# Nanobody mutants against a PIN family toxin

The target is a putative toxin-antitoxin system toxin component of the PIN family, from the DPANN group.

Target sequence: MRVILDTNVFISGIFWEGNYCSQIIDLWMKGKFELVVSKDTLDELVKTLKSFKIPLKIDLIEDWRKLLIENSICIETSHKLNVIKEDPDDDKFLETAIEGKAEIIVSQDNHLLRLKEFQGIKIITPKEFLDVVGDSI

Starting nanobody, numbered sequentially along the chain: QLQLVETGGGLVKPGGSLRLSCVVSGFPLYIYYMAWVRQAPGKELEWVSSIYAIRGRTYYEDSVKGRFTISTDNAKNTLYLQMSSLKPEDTAVYYCARKGIRTGGFDYWGQGTQVTVSS

This is the structural model for those sequences.
């Protein structure tokens, strides 16, 4: 199963415990699904990590990029979308999902969630994703 | 190049203390389950302690609880094992190891450092 996590779902799952996002990250680390990333989604993640208050060295932040490249399905996007007018930066997740043949986007962003589905790709909350994976595993 | 380098072993009397260090390069240790694993002469590998630093979780084998403390310095990308109240039974080669993401086992190991507890 090929899945996209929006940046906030990934960050919340990595840096905190006892939430739905952390359970999703644990499933990914167990190999229960394939994470799909692109240059654009990785660049957003790296930018977000650089703003974190944890005293991370810059070289350690680029090690995050390497870790994700080595442990994810990495694709290049070539087609730009113009779907989310309120926040066009969110289109990168849709573009990545199409190119990577993702089945699901997991998000907490109301702009993405409002679509519910895009070209056969389901857009669901972390809680909804845990229900789907619990039924499929 | 991924590298784990242990230092700080040596000869110590019972009741003594040592601090082991593992300098990690090539990956950010704080996002992995990192472990100390030991092998006494003629024995199998024995898990000692693990840390998942990004979430602040530490784990200890029962015989070392209260005597050993695992920690990290994430800025220096270094793993530590503070050992106190050392016993002859703690005599072993101590390895620093990384648990692989999406795998079932440890995928990278250091060379080991010898700890000898003897009167």
């Amino acid at each position: 199963m090929r899945v996209i996590l929006d940046t906030n779902v990934f960050i919340s799952g990595i840096f905190w415990e006892g939430n739905y996002c952390s359970q999703i990250i644990d499933l990914w680390m167990k190999g229960k699904f394939e994470l799909v990333v692109s240059k654009d989604t990785l660049d957003e993640l790296v930018k977000t990590l650089k703003s974190f208050k944890i005293p991370l060295k810059i070289d350690l932040i680029e090690d995050w990029r390497k870790l994700l490249i080595e442990n994810s399905i990495c694709i290049e996007t070539s087609h730009k979308l113009n779907v989310i007018k309120e926040d066009p930066d969110d289109d990168k997740f849709l573009e990545t999902a199409i190119e990577g043949k993702a089945e699901i986007i997991v998000s907490q962003d109301n702009h993405l969630l409002r679509l519910k589905e895009f070209q056969g790709i389901k857009i669901i909350t972390p809680k909804e994703f845990l229900d789907v994976v619990g039924d499929s595993i | 190049q991924l590298q784990l380098v242990e230092t700080g072993g040596g000869l110590v009397k019972p009741g003594g203390s040592l601090r082991l260090s593992c300098v990690v390069s090539g990956f950010p240790l704080y996002i992995y389950y990192m472990a100390w694993v030991r092998q006494a002469p003629g024995k199998e590998l024995e898990w000692v302690s693990s840390i998942y630093a990004i979430r602040g979780r530490t784990y200890y084998e029962d015989s070392v609880k209260g005597r050993f403390t695992i920690s990290t310095d994430n800025a220096k990308n270094t793993l530590y094992l503070q050992m106190s109240s050392l016993k002859p039974e703690d005599t072993a080669v101590y390895y620093c190891a990384r648990k692989g993401i999406r795998t079932g086992g440890f995928d990278y190991w250091g060379q080991g450092t010898q700890v000898t507890v003897s009167s």

All structures and outcomes here are computed predictions, and none comes from an assay.

## CDR1 and CDR2 around the target's acidic residues

Does swapping in P28L and R55T together leave binding intact? Binder P28 rests on target D63, while binder R55 forms a salt bridge with target D26, hydrogen bonds to the G13 and S22 backbones, and touches E17 and S22. No, the pair is predicted to impair binding. The mutant cannot be placed reliably on the target. Losing proline's rigidity or arginine's reach and charge could be responsible.

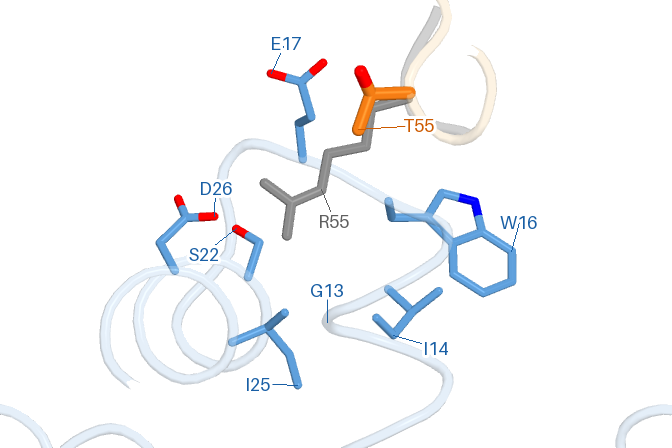
R55T overlaid on the earlier pose near target G13, E17, S22 and D26, with the old side chain gray, the new one orange and target residues blue. Each close-up shows one of several predicted models, with close polar atoms joined by dashes; the discussion ignores those that don't recur across predictions.

Is F27H a gain, a loss or neutral? Binder F27 only grazes target D63. The prediction is neutral, and the starting design stays. Histidine finds no steady partner, and binder A75 loses a backbone hydrogen bond to target K57. Position 27 probably contributes little to the interface.

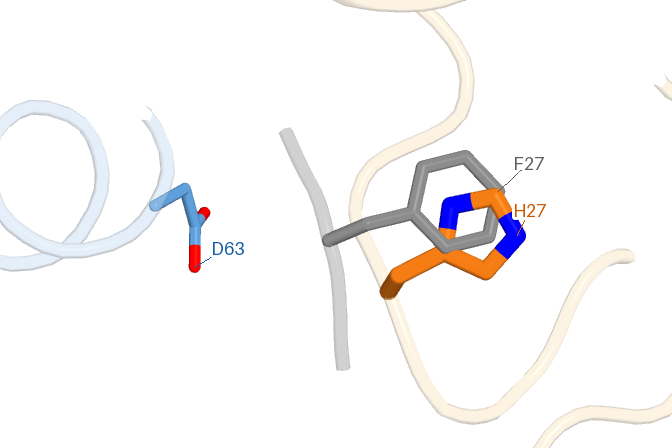
F27H beside target D63.

What does R57N do to binding strength? Binder R57 lies against target E17 and forms a salt bridge with it. Predicted strength is about the same, so the swap is not kept. Asparagine hydrogen bonds to E17, which may compensate for the lost charge pair. Binder Y30 also gains contact with target L60, and the bond from binder A75 again disappears.

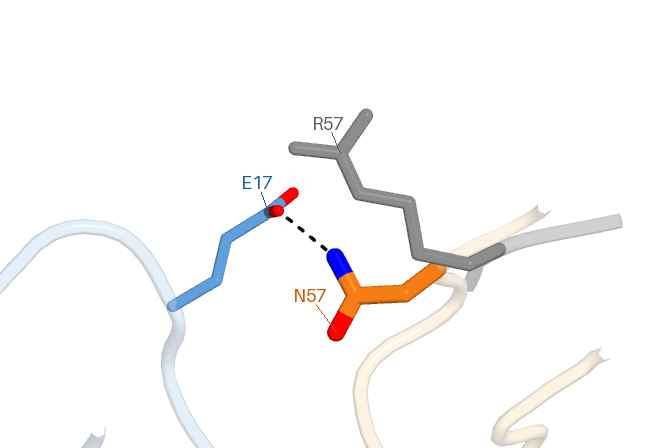
R57N beside target E17.

## The surfaces around target W64 and E34

Would I54F disrupt binding? Binder I54, in CDR2, sits against target I14, F15 and W64. No, it is predicted to enhance binding, and this becomes the best design so far. Phenylalanine touches target F15, L60 and W64, and the pose shifts. Binder Y30 moves its hydrogen bond from target W64 to D63, binder I31 also reaches D63, and binder R55 lets go of target S22. The broad ring probably covers this hydrophobic patch better than isoleucine does.

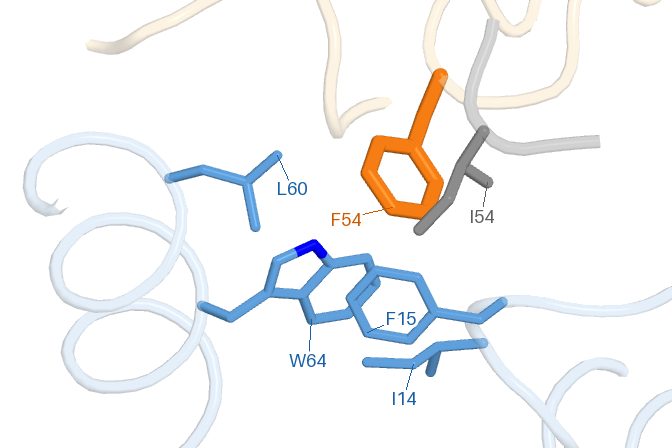
I54F among target I14, F15, L60 and W64.

Does R102Y affect binding? Binder R102, in CDR3, forms a salt bridge with target E34, touches W28 and G31, and hydrogen bonds to the M29 and F33 backbones. It seems to: predicted binding weakens sharply, and the swap is dropped. No dependable pose emerges, but a stiff, neutral ring may fit poorly where a flexible, positive side chain met an acidic residue.

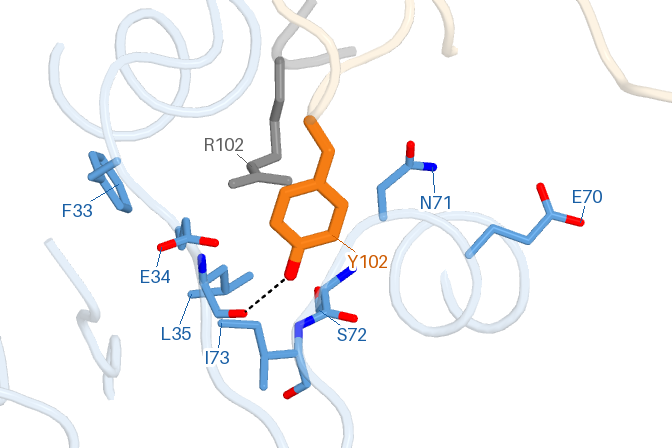
R102Y near target F33, E34, N71 and S72.

If Y30L were built, would it beat the best design so far? Binder Y30, in CDR1, leans on target D63 and hydrogen bonds to it. Most likely yes, by prediction, and Y30L is carried forward with I54F. Leucine contacts target L60 instead, suggesting that a nonpolar pairing serves better here. Binder R55 trades contacts with target W16 and E17 for a salt bridge with D26, and binder R102 gains contact with target N71, so part of the benefit may be indirect.

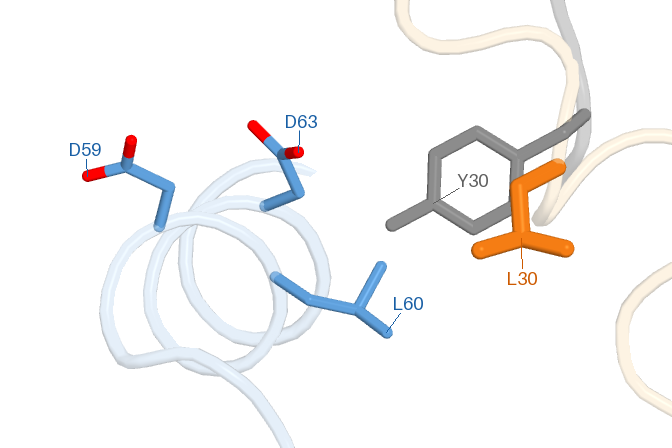
Y30L near target D59, L60 and D63.

Do R57A and R102S together leave binding intact? Binder R57 pairs with target E17. Binder R102 pairs with target E34 and also contacts W28, M29, G31, F33 and N71. No, modelled binding is impaired, and both arginines stay. Alanine hardly reaches E17, and serine makes only a hydrogen bond to W28. New contacts from binder Y52 to target M29, and binder R55 to target W16 and E17, apparently fail to compensate. Losing both positive charges is a plausible cause, though neither swap is tested alone.

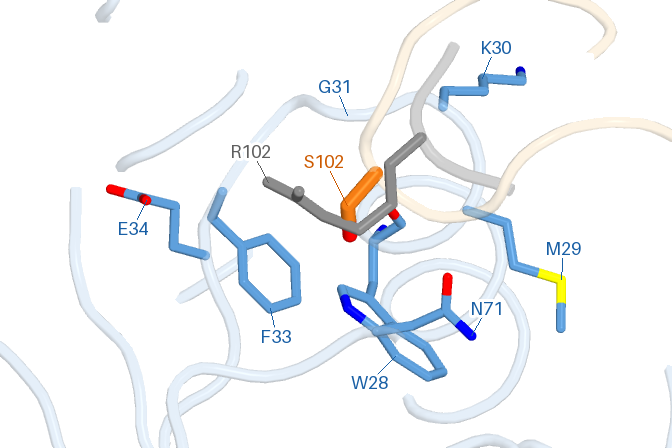
R102S near target W28, M29, E34 and N71.

## CDR1 and CDR2 against the target's helices

Is I31L with R55Y a gain, a loss or neutral? Binder I31 lies on the target helix bearing D63, W64 and L67. Binder R55 hydrogen bonds to the target's G13 and W16 backbones and pairs with D26. The prediction is a gain, and both swaps join the best design so far.

Leucine keeps the helix contacts and adds target L60. Tyrosine keeps a bond to the target G13 backbone while lying against G13, E17, S22 and I25. Binder Y32 gains a hydrogen bond to target N71, and binder Y33 meets target D26 and K30. In exchange, binder L30, F54 and R57 lose their packing against target L60, F15 and E17, respectively. A closer fit to the helices may explain the gain, but neither swap can be credited alone.

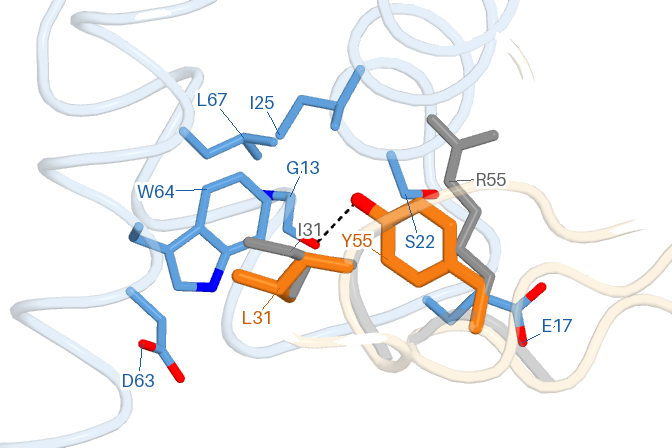
R55Y and I31L, with the old binder overlaid on the new pose, near target G13, E17, S22, I25, D63, W64 and L67.

What is the impact of P28Y on binding strength? Binder P28 still sits against target D63. Predicted strength falls steeply, so proline stays. The mutant has no trustworthy pose. Proline may hold CDR1 in a useful shape, or larger residues may crowd the helix, and either idea fits the earlier mutant containing P28L.

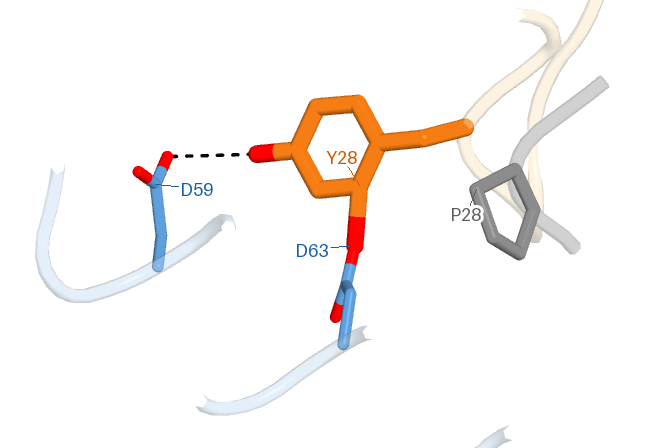
P28Y near target D59 and D63.

Would F54I disrupt binding? Binder F54 now rests on target I14 and W64. Yes, modelled binding is severely disrupted, and phenylalanine is retained. The new contacts cannot be assigned, but the result agrees with the opposite swap: isoleucine probably offers too little surface for this patch.

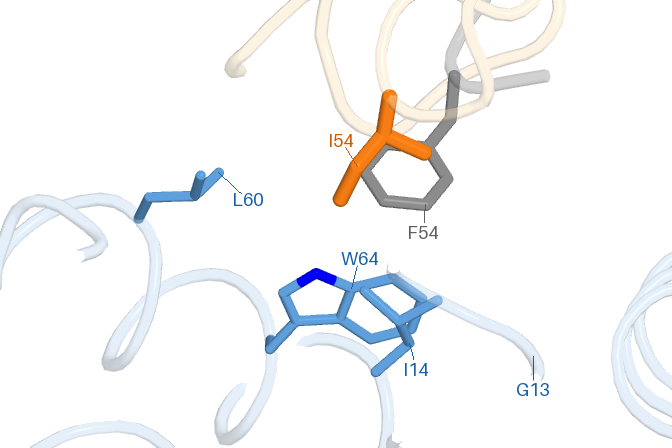
F54I among target G13, I14, L60 and W64.

## CDR3 and the neighboring loops

Does R102K affect how the nanobody binds? Binder R102 now forms a salt bridge with target E34, touches N71 and hydrogen bonds to the S72 backbone. It doesn't appear to in the prediction, and arginine stays. Lysine keeps only the N71 contact, so the salt bridge itself looks dispensable in this design. Together with the tyrosine and serine mutants, this suggests that a long, flexible, positive side chain matters more than any particular bond.

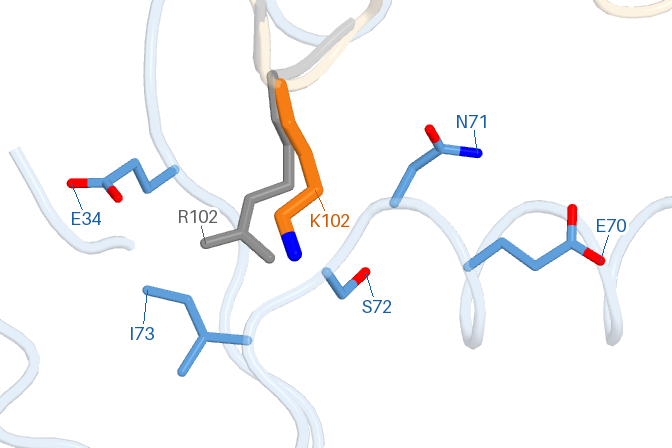
R102K near target E34, N71 and S72.

If a mutant with L31I and Y55F were built, would it beat the best design so far? Binder L31 spans target L60, D63, W64 and L67. Binder Y55 bonds to the target G13 backbone and touches E17, S22 and I25. Probably not: it is predicted to fall far short and is set aside. Its placement is uncertain. Isoleucine branches closer to the backbone than leucine, and phenylalanine lacks tyrosine's hydroxyl, so altered shape, a lost hydrogen bond or both could be responsible.

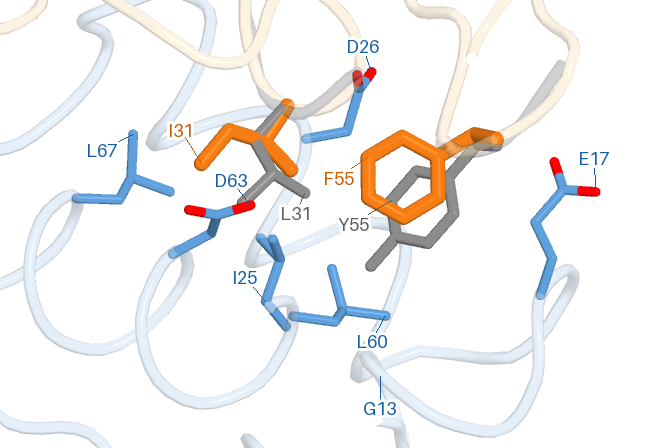
Y55F and L31I overlaid on the earlier pose near target G13, E17, I25, L60, D63 and L67.

Does Y33P with Y55F leave binding intact? Binder Y33 hydrogen bonds to target D26 and lies against M29 and K30, while binder Y55 bonds to target G13. No, predicted binding is badly impaired, and neither swap is kept. No reliable pose is found. Proline removes a ring and may distort CDR1. Y55F appears in both this mutant and the previous one, which hints that the hydroxyl matters without isolating its effect.

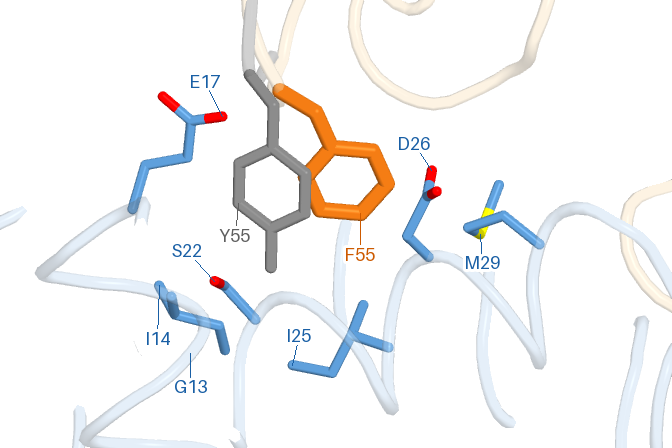
Y55F overlaid on the earlier pose near target G13, E17, S22, I25 and D26.

Is F54W with I101Y a gain, a loss or neutral? Binder F54 touches target I14 and W64, and binder I101, in CDR3, touches target W28, M29 and N71. It is a large predicted loss, so the pair is dropped. Tryptophan bonds to the target I14 backbone and meets L56, L60 and W64, while tyrosine keeps isoleucine's partners and adds target L67. Binder L30 and R102 gain contacts too. These additions do not explain the loss. The larger rings may disturb the fit elsewhere, since binder Y32 and Y33 lose their hydrogen bonds to target N71 and D26.

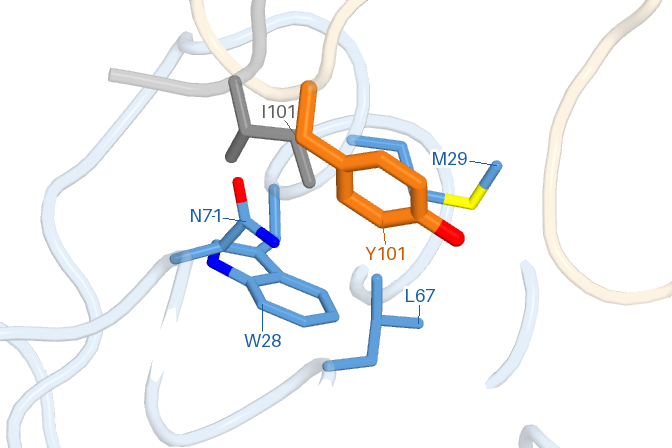
I101Y among target W28, M29, L67 and N71.

How does L31N change binding strength? Binder L31 nestles against target L60, D63, W64 and L67. Computed strength decreases greatly, and leucine stays. The mutant's contacts are unresolved. Asparagine is close to leucine in size but polar, so it probably pays to shed water against a mostly hydrophobic surface.

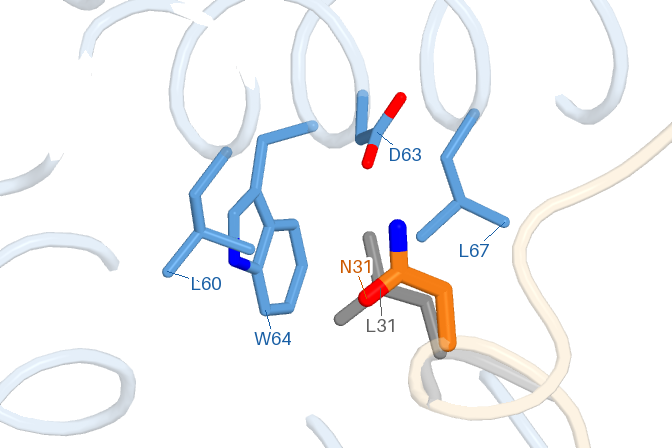
L31N overlaid on the earlier pose near target L60, D63, W64 and L67.

## The whole interface

The best design overall carries Y30L, I31L, I54F and R55Y. It is predicted to bind far better than the start, with a confidently modelled interface.

Its sequence: QLQLVETGGGLVKPGGSLRLSCVVSGFPLLLYYMAWVRQAPGKELEWVSSIYAFYGRTYYEDSVKGRFTISTDNAKNTLYLQMSSLKPEDTAVYYCARKGIRTGGFDYWGQGTQVTVSS

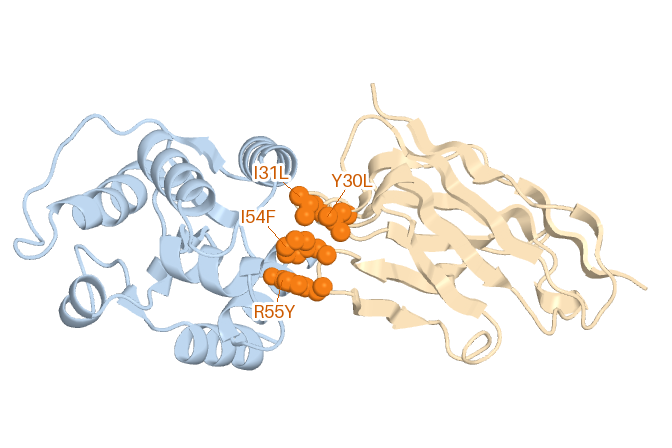
The whole final complex, with the target pale blue, the binder pale orange and side chains that differ from the start as orange spheres.

The predictions favor well-fitted hydrophobic side chains over target I14, L60, W64 and L67: phenylalanine at binder position 54 and leucine at 31. Leucine is also preferred to tyrosine at binder position 30, although it makes no steady contact in the best design.

Around this patch, they favor tyrosines that both pack and hydrogen bond, with binder Y55 reaching the target G13 backbone, Y33 reaching target D26 and Y32 reaching target N71. That support comes from contacts and paired swaps only. Binder I101 covers target W28 and M29. Near target E34, binder position 102 accepts arginine or lysine, while position 57 can meet target E17 with arginine or, in the starting design, asparagine.

The predictions disfavor tyrosine at binder position 28 or 102, asparagine at 31 and isoleucine at 54. They also disfavor shortening 57 and 102 together, enlarging 54 and 101 together, and both pairs containing Y55F. On this target, suitable shape and chemistry appear to matter more than simply adding contacts.